A minibinder against a Nitrospina HPt domain

A histidine is the signature residue of this site: the target is an HPt domain-containing protein from Nitrospina, and such domains typically relay phosphoryl groups through a histidine. A 90-residue minibinder lays its strands across the target's helices. All structures and binding effects here are computed, not measured.

Target sequence: MNQPNPSPEKIPVLIPKELSPLIPGYLDDRRQDVERMRAFLEQNDFATLKNLAHMIKGSGASYGFEELSYLGEVLETAADNEPEKIKPTLERMVRYLDNVEIEYV

Starting binder: MKTFAEKIIEVAKKYGIEVKKEEIKYKEDVYIMLILKKGDKVVGLMLDEKTKSYYIRVPNPKKNPKESNYEEYGEWDEEEVLKILKEAFS

The two are predicted to dock like this:
Amino acid sequence: MNQPNPSPEKIPVLIPKELSPLIPGYLDDRRQDVERMRAFLEQNDFATLKNLAHMIKGSGASYGFEELSYLGEVLETAADNEPEKIKPTLERMVRYLDNVEIEYV
Amino acid sequence: MKTFAEKIIEVAKKYGIEVKKEEIKYKEDVYIMLILKKGDKVVGLMLDEKTKSYYIRVPNPKKNPKESNYEEYGEWDEEEVLKILKEAFS
């Protein structure tokens, strides 16, 4: 009776067609950012984590990924004040990256 | 008194690089997204002029780690960014 493999919820994102050659690499960079931030968190390097979060905030909106900008903002703030939010936010970022569905317009 | 975005657009025109500029607002922050194109090549360049941070994405990067993407928080080196753009379109 247990169904441990529900269909993933897809998150539609509209991206300008001219950016299409850049998007796979952009998203790969954001996955690497998650791993880098996990390492910075383990090392208590909140200053570096904050700077990287700031870049995610800016690049997310600029490439059309509004949720990445929100998560970057949460991470940037958490680095200063609420380090316990960093790990759950990174997990949310991974789930977002795993579930985006891009439409080039 | 030119912004860095304005300097990039001026250089792009000189080298026949088409540029599309977008202002991207996120809450109180404003970012400049430049989409630079020449032939089949496209480069995305995000600038945060307030913090002097940038992110450059080029297609089909070579296996040189320095050429895949470039991002810098604080006090960008304008000449280095311009060199990266020039090499991407060479």

Every mutation is in the binder. Each mutant is made from, and compared with, the best design so far, which I call the reference.

Basically, I35K with V43F pushes predicted binding sharply downward. Binder Ile35 rests against target Glu18 and Leu19, while lysine keeps only Leu19, and the salt bridge from binder Lys20 to Glu18 disappears. Position 43 just grazes target Leu22 either way. A charge beside a leucine may be costly, but the two mutations cannot be separated.

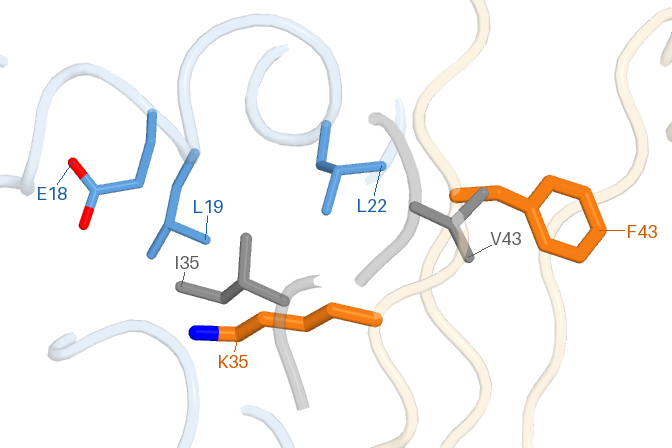
I35K and V43F near target Glu18, Leu19 and Leu22, with old side chains gray, new ones orange and target residues blue. Only one of the repeated predictions is pictured each time, with dashes for its possible hydrogen bonds; a bond that most other predictions lack is treated as absent in the text.

Carrying G44Y and R57Q, the modelled complex appears far less stable than the reference. Tyr44 reaches target Ser62 and Tyr63 but gives up the glycine's backbone hydrogen bond to Tyr63. Gln57 finds new hydrogen bonds yet, being neutral, loses the arginine's salt bridge to target Asp29. The new contacts apparently do not repay the old.

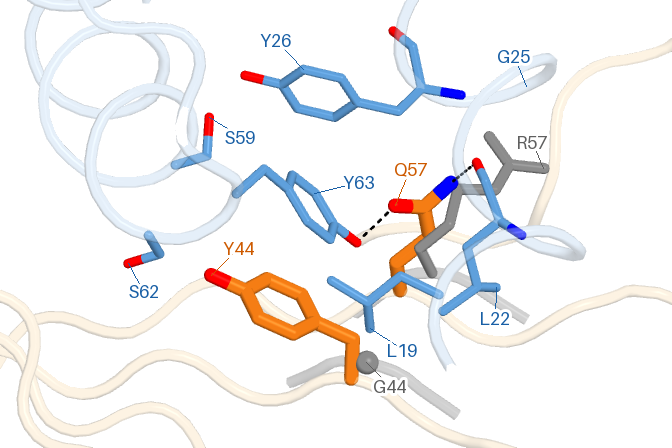
G44Y and R57Q with target Leu22, Gly25, Tyr26, Ser62 and Tyr63.

According to the prediction, L45K with Y55K makes the binder much worse at holding the target. No reliable pose emerges. Binder Leu45 only brushed target Tyr63, whereas Tyr55 lay against target Tyr26, Ser59 and Tyr63 and hydrogen-bonded to Asp29. Losing that ring is a plausible cause, though a lysine at 45 could also disturb the fold.

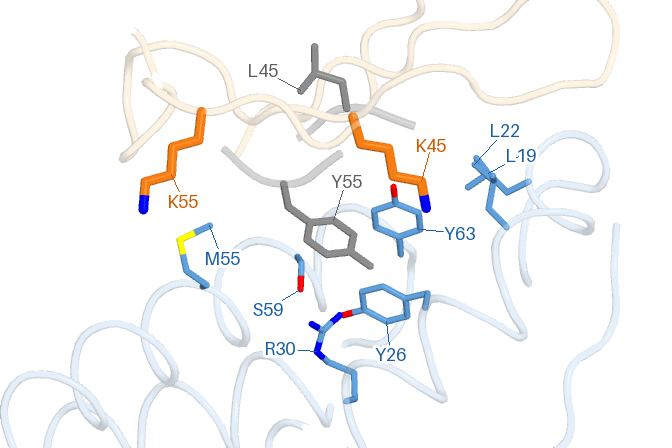
L45K and Y55K, laid onto the earlier pose, with target Tyr26, Ser59 and Tyr63.

Next come E22L and R57K; binding rises, per model. Binder Glu22 had no consistent partner, but leucine settles against target Glu18, and removing an acid near another acid may help. Lys57 keeps the salt bridge to target Asp29, trading contact with target Leu22 for Tyr26. Both mutations enter the reference.

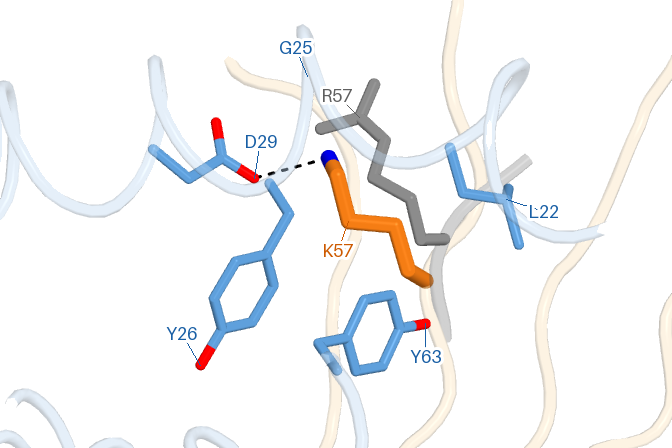
R57K with target Leu22, Gly25, Tyr26 and Asp29.

Basically, Y73V sends predicted binding steeply downward. The binder's tyrosine covers target His54, Met55 and Gly58, while valine reaches only Met55. This single mutation suggests that the patch needs a long, broad side chain.

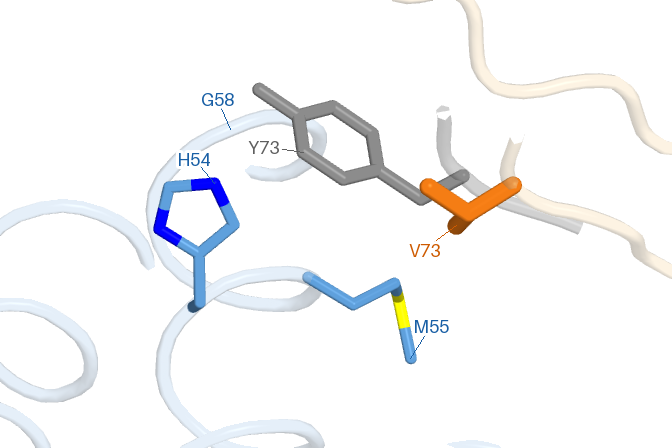
Y73V with target His54, Met55 and Gly58.

With S68M and Y73E, the computed complex looks much less stable than the reference. Binder Ser68 was only marginally near target Gln32, neither new side chain holds a contact, and the pose moves. Uncovering the His54 patch again would be enough to account for this, though Met68 may contribute.

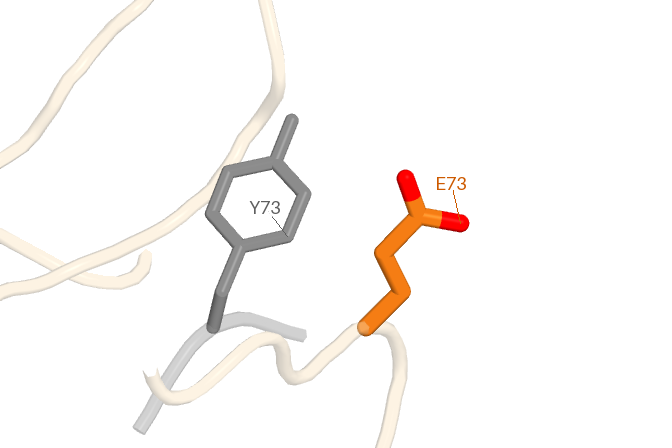
Y73E, with the old binder laid onto the new pose and no target residue close enough to draw.

The prediction has I35L making the binder worse at holding the target. Leucine touches the same target residues as isoleucine, Glu18 and Leu19, and elsewhere binder Glu71 slips off target Met55. The contacts explain little here; isoleucine's beta-branched shape may simply suit a strand better.

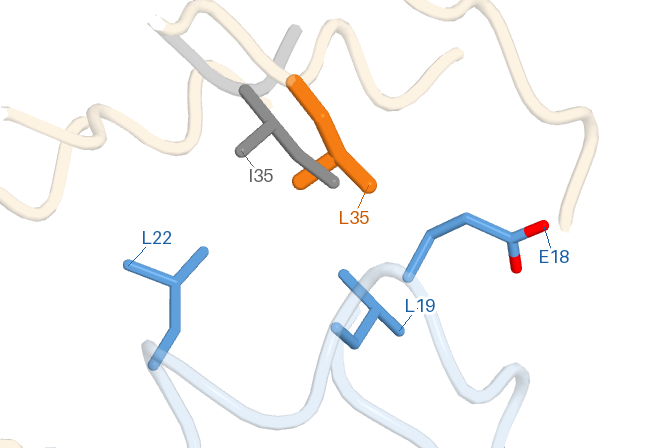
I35L with target Glu18, Leu19 and Leu22.

With M33H and W76Y, modelled binding rises. His33 keeps the methionine's contacts with target Leu19 and Tyr63, adds Ser62 and hydrogen-bonds to that serine's backbone. Position 76 sits in a loop with no lasting target contact either way. The histidine is thus the likelier source, although it is never tested alone. This mutant becomes the reference.

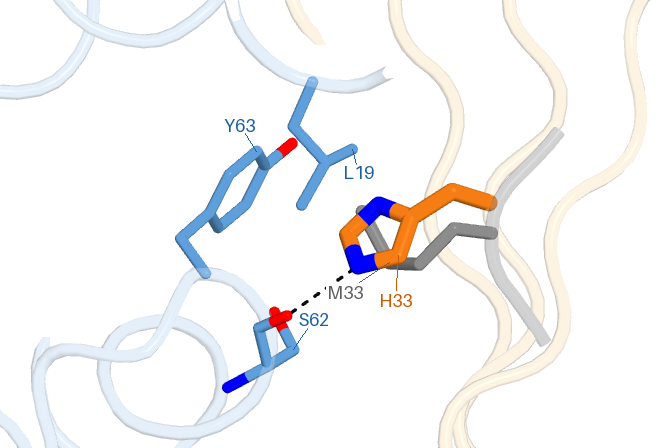
M33H with target Leu19, Ser62 and Tyr63.

Basically, K57R nudges the binder back to its original arginine and pushes predicted binding upward. Both side chains form a salt bridge with target Asp29 and a hydrogen bond to the Gly25 backbone, but arginine also lies against Gly25, perhaps because its flat end fits over a residue with no side chain. Arg57 is kept. In hindsight, E22L probably drove the earlier gain, though the background has since changed.

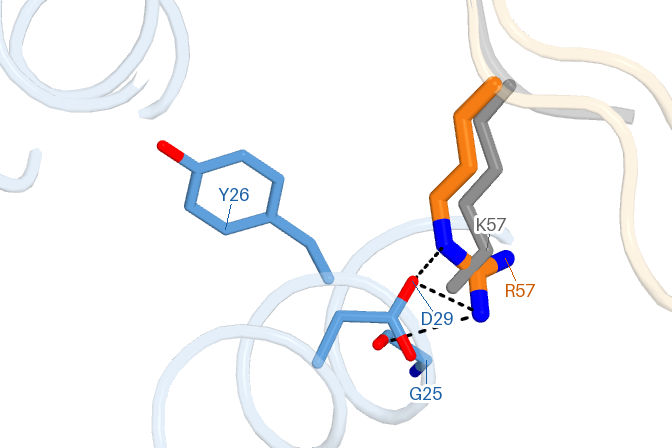
K57R with target Gly25, Tyr26 and Asp29.

Carrying Y55L and N69K, the predicted complex appears far less stable than the reference. Binder Tyr55 spans target Tyr26, Met55, Ser59 and Tyr63; leucine retains only Met55. Lys69 loses the asparagine's hydrogen bond to target Asp29. The binder repositions, and its Tyr73 leaves target His54 and Gly58. Leucine looks too small for the tyrosine's job.

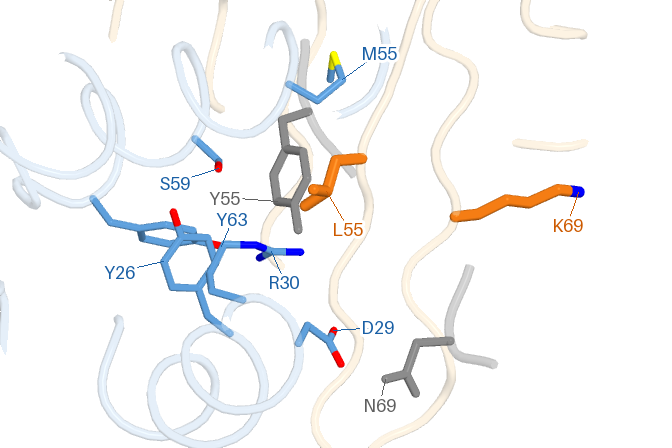
Y55L and N69K with target Tyr26, Asp29, Met55, Ser59 and Tyr63.

According to the prediction, N69L leaves the binder no better or worse at holding the target. The hydrogen bond to target Asp29 goes, but neighbouring binder Ser68 supplies one instead. That bond seems replaceable, which points toward Y55L in the previous mutant. The reference keeps Asn69.

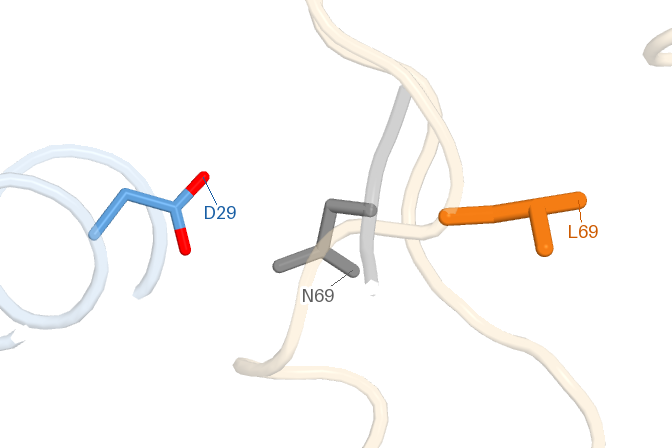
N69L with target Asp29.

Next is Y31H; binding holds steady, per model. Binder Tyr31 leans on target Ala61 and Ser62, while histidine lets go of Ala61 and hydrogen-bonds to Ser62. It looks like an even trade, and Tyr31 stays.

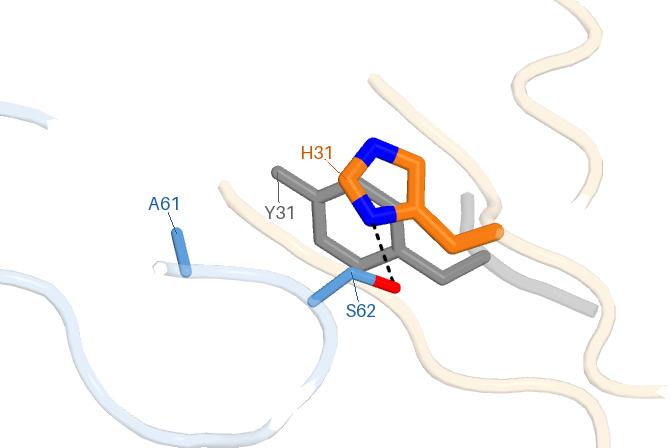
Y31H with target Ala61 and Ser62.

Basically, Y31F with H33R drives predicted binding far downward. Arg33 hydrogen-bonds to target Ser62 and Tyr63 but loses Leu19 and the histidine's bond to the Ser62 backbone. The pose changes, and Phe31 ends up by target His54, Met55 and Gly58. Arginine may be too long for this spot, but either mutation could be responsible.

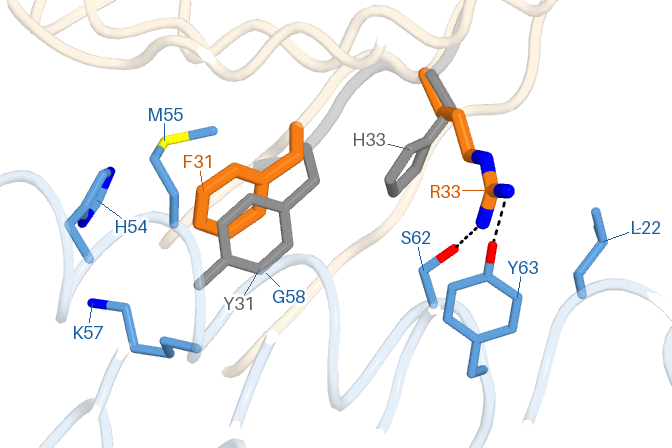
Y31F and H33R, with the old binder laid onto the new pose, near target His54, Met55, Gly58, Ser62 and Tyr63.

With N69L and E71Q, the modelled complex appears much less stable than the reference. Leu69 again loses the bond to target Asp29. Binder Glu71 forms a salt bridge with target Arg30 and touches Met55; glutamine keeps just a hydrogen bond to Arg30 and leaves Met55. Since N69L alone changed little, E71Q is the likely cause. The charge seems worth having despite the nearby target acids Asp29 and Asp33.

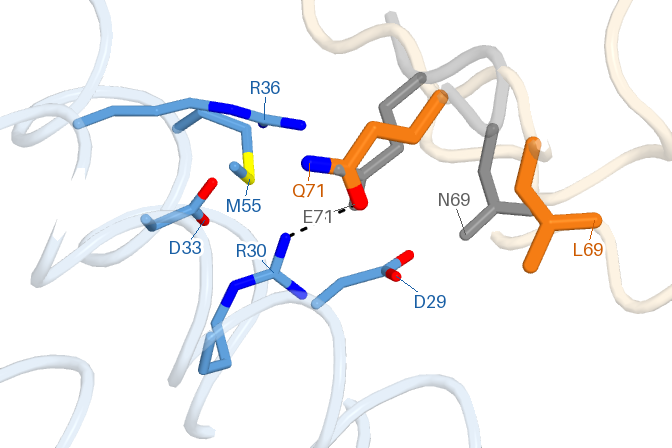
N69L and E71Q with target Asp29, Arg30, Asp33 and Met55.

By the prediction, E71D makes the binder worse at holding the target. Aspartate preserves the salt bridge to target Arg30 and the contact with Met55, but it no longer rests against Asp29, and binder Asn69 loses its bond there. So length seems to matter as well as charge.

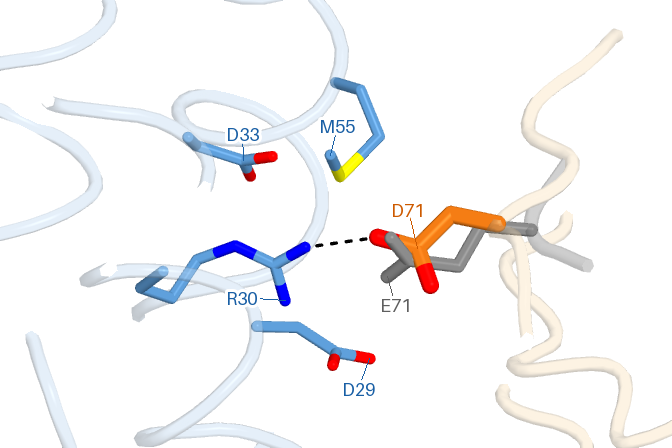
E71D with target Asp29, Arg30, Asp33 and Met55.

With E71P, binding drops steeply, per model. Proline keeps none of the glutamate's contacts, including the salt bridge to target Arg30. Lacking a backbone NH, it may also distort the strand.

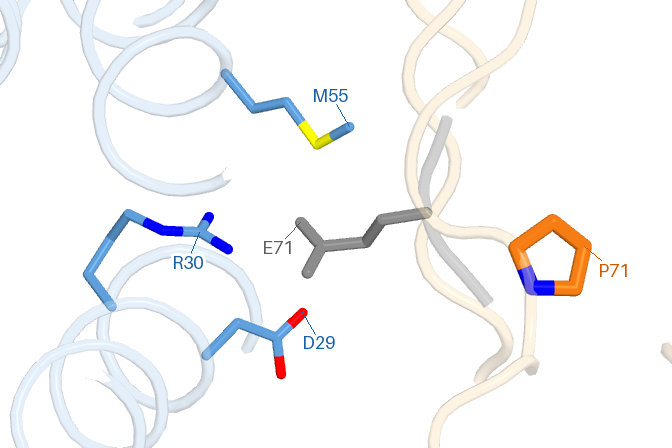
E71P with target Asp29, Arg30 and Met55.

Basically, Y55L with R57I pushes predicted binding a long way downward. Leu55 again reaches only target Met55. Ile57 meets target Tyr26 and Tyr63 but can make neither the Asp29 salt bridge nor the Gly25 hydrogen bond, and the binder shifts. Hydrophobic contact alone seems a poor substitute for this pair.

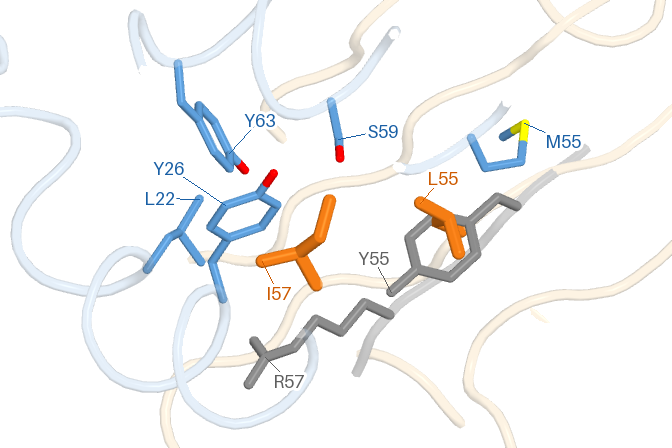
Y55L and R57I, with the old binder laid onto the new pose, near target Tyr26, Met55, Ser59 and Tyr63.

Carrying R57Y and Y73R, the computed complex appears far less stable than the reference. Tyr57 lies along target Gly25, Tyr26 and Asp29 and hydrogen-bonds to them, but without a salt bridge. Arg73 touches only target Met55, abandoning His54 and Gly58. Both losses echo earlier mutants, and their shares are unknown.

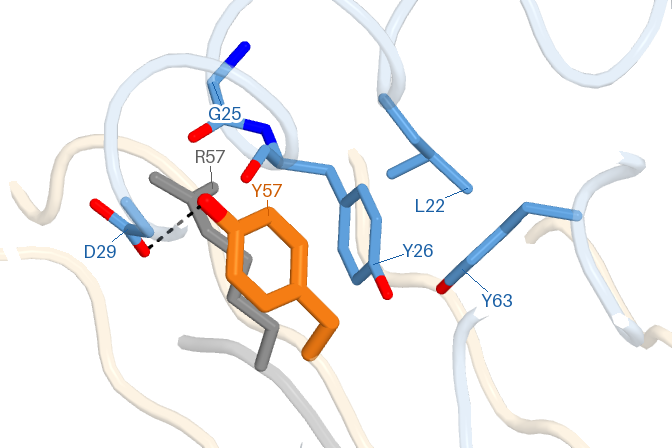
R57Y and Y73R with target Gly25, Tyr26 and Asp29.

The best design overall is the reference reached with K57R. It differs from the start by E22L, M33H and W76Y, and it is predicted to bind far better, with a confidently modelled interface.

Final binder: MKTFAEKIIEVAKKYGIEVKKLEIKYKEDVYIHLILKKGDKVVGLMLDEKTKSYYIRVPNPKKNPKESNYEEYGEYDEEEVLKILKEAFS

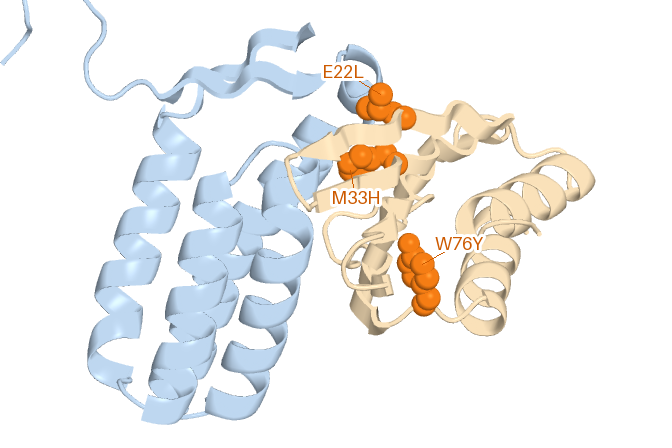
The final complex, with the target pale blue, the binder pale orange and side chains that differ from the start as orange spheres.

For this target, the predictions favor two broad aromatic side chains on the binder: Tyr73 over target His54, Met55 and Gly58, and Tyr55 among target Tyr26, Met55, Ser59 and Tyr63, although Tyr55 is only ever changed alongside another position. Next to these they favor complementary charges of the right reach, with Arg57 for target Asp29 and Glu71 for target Arg30.

Toward target Glu18 and Leu19, they favor Ile35 and probably a leucine at binder position 22. Histidine at 33 appears to suit target Ser62 and Tyr63. Positions 31 and 69 are more forgiving, accepting histidine and leucine respectively. The changes to avoid, on these predictions, are replacing either key tyrosine with a smaller or charged residue, removing the charge at 57 or 71, and shortening Glu71. New hydrogen bonds do not rescue any mutant that gives up those anchors.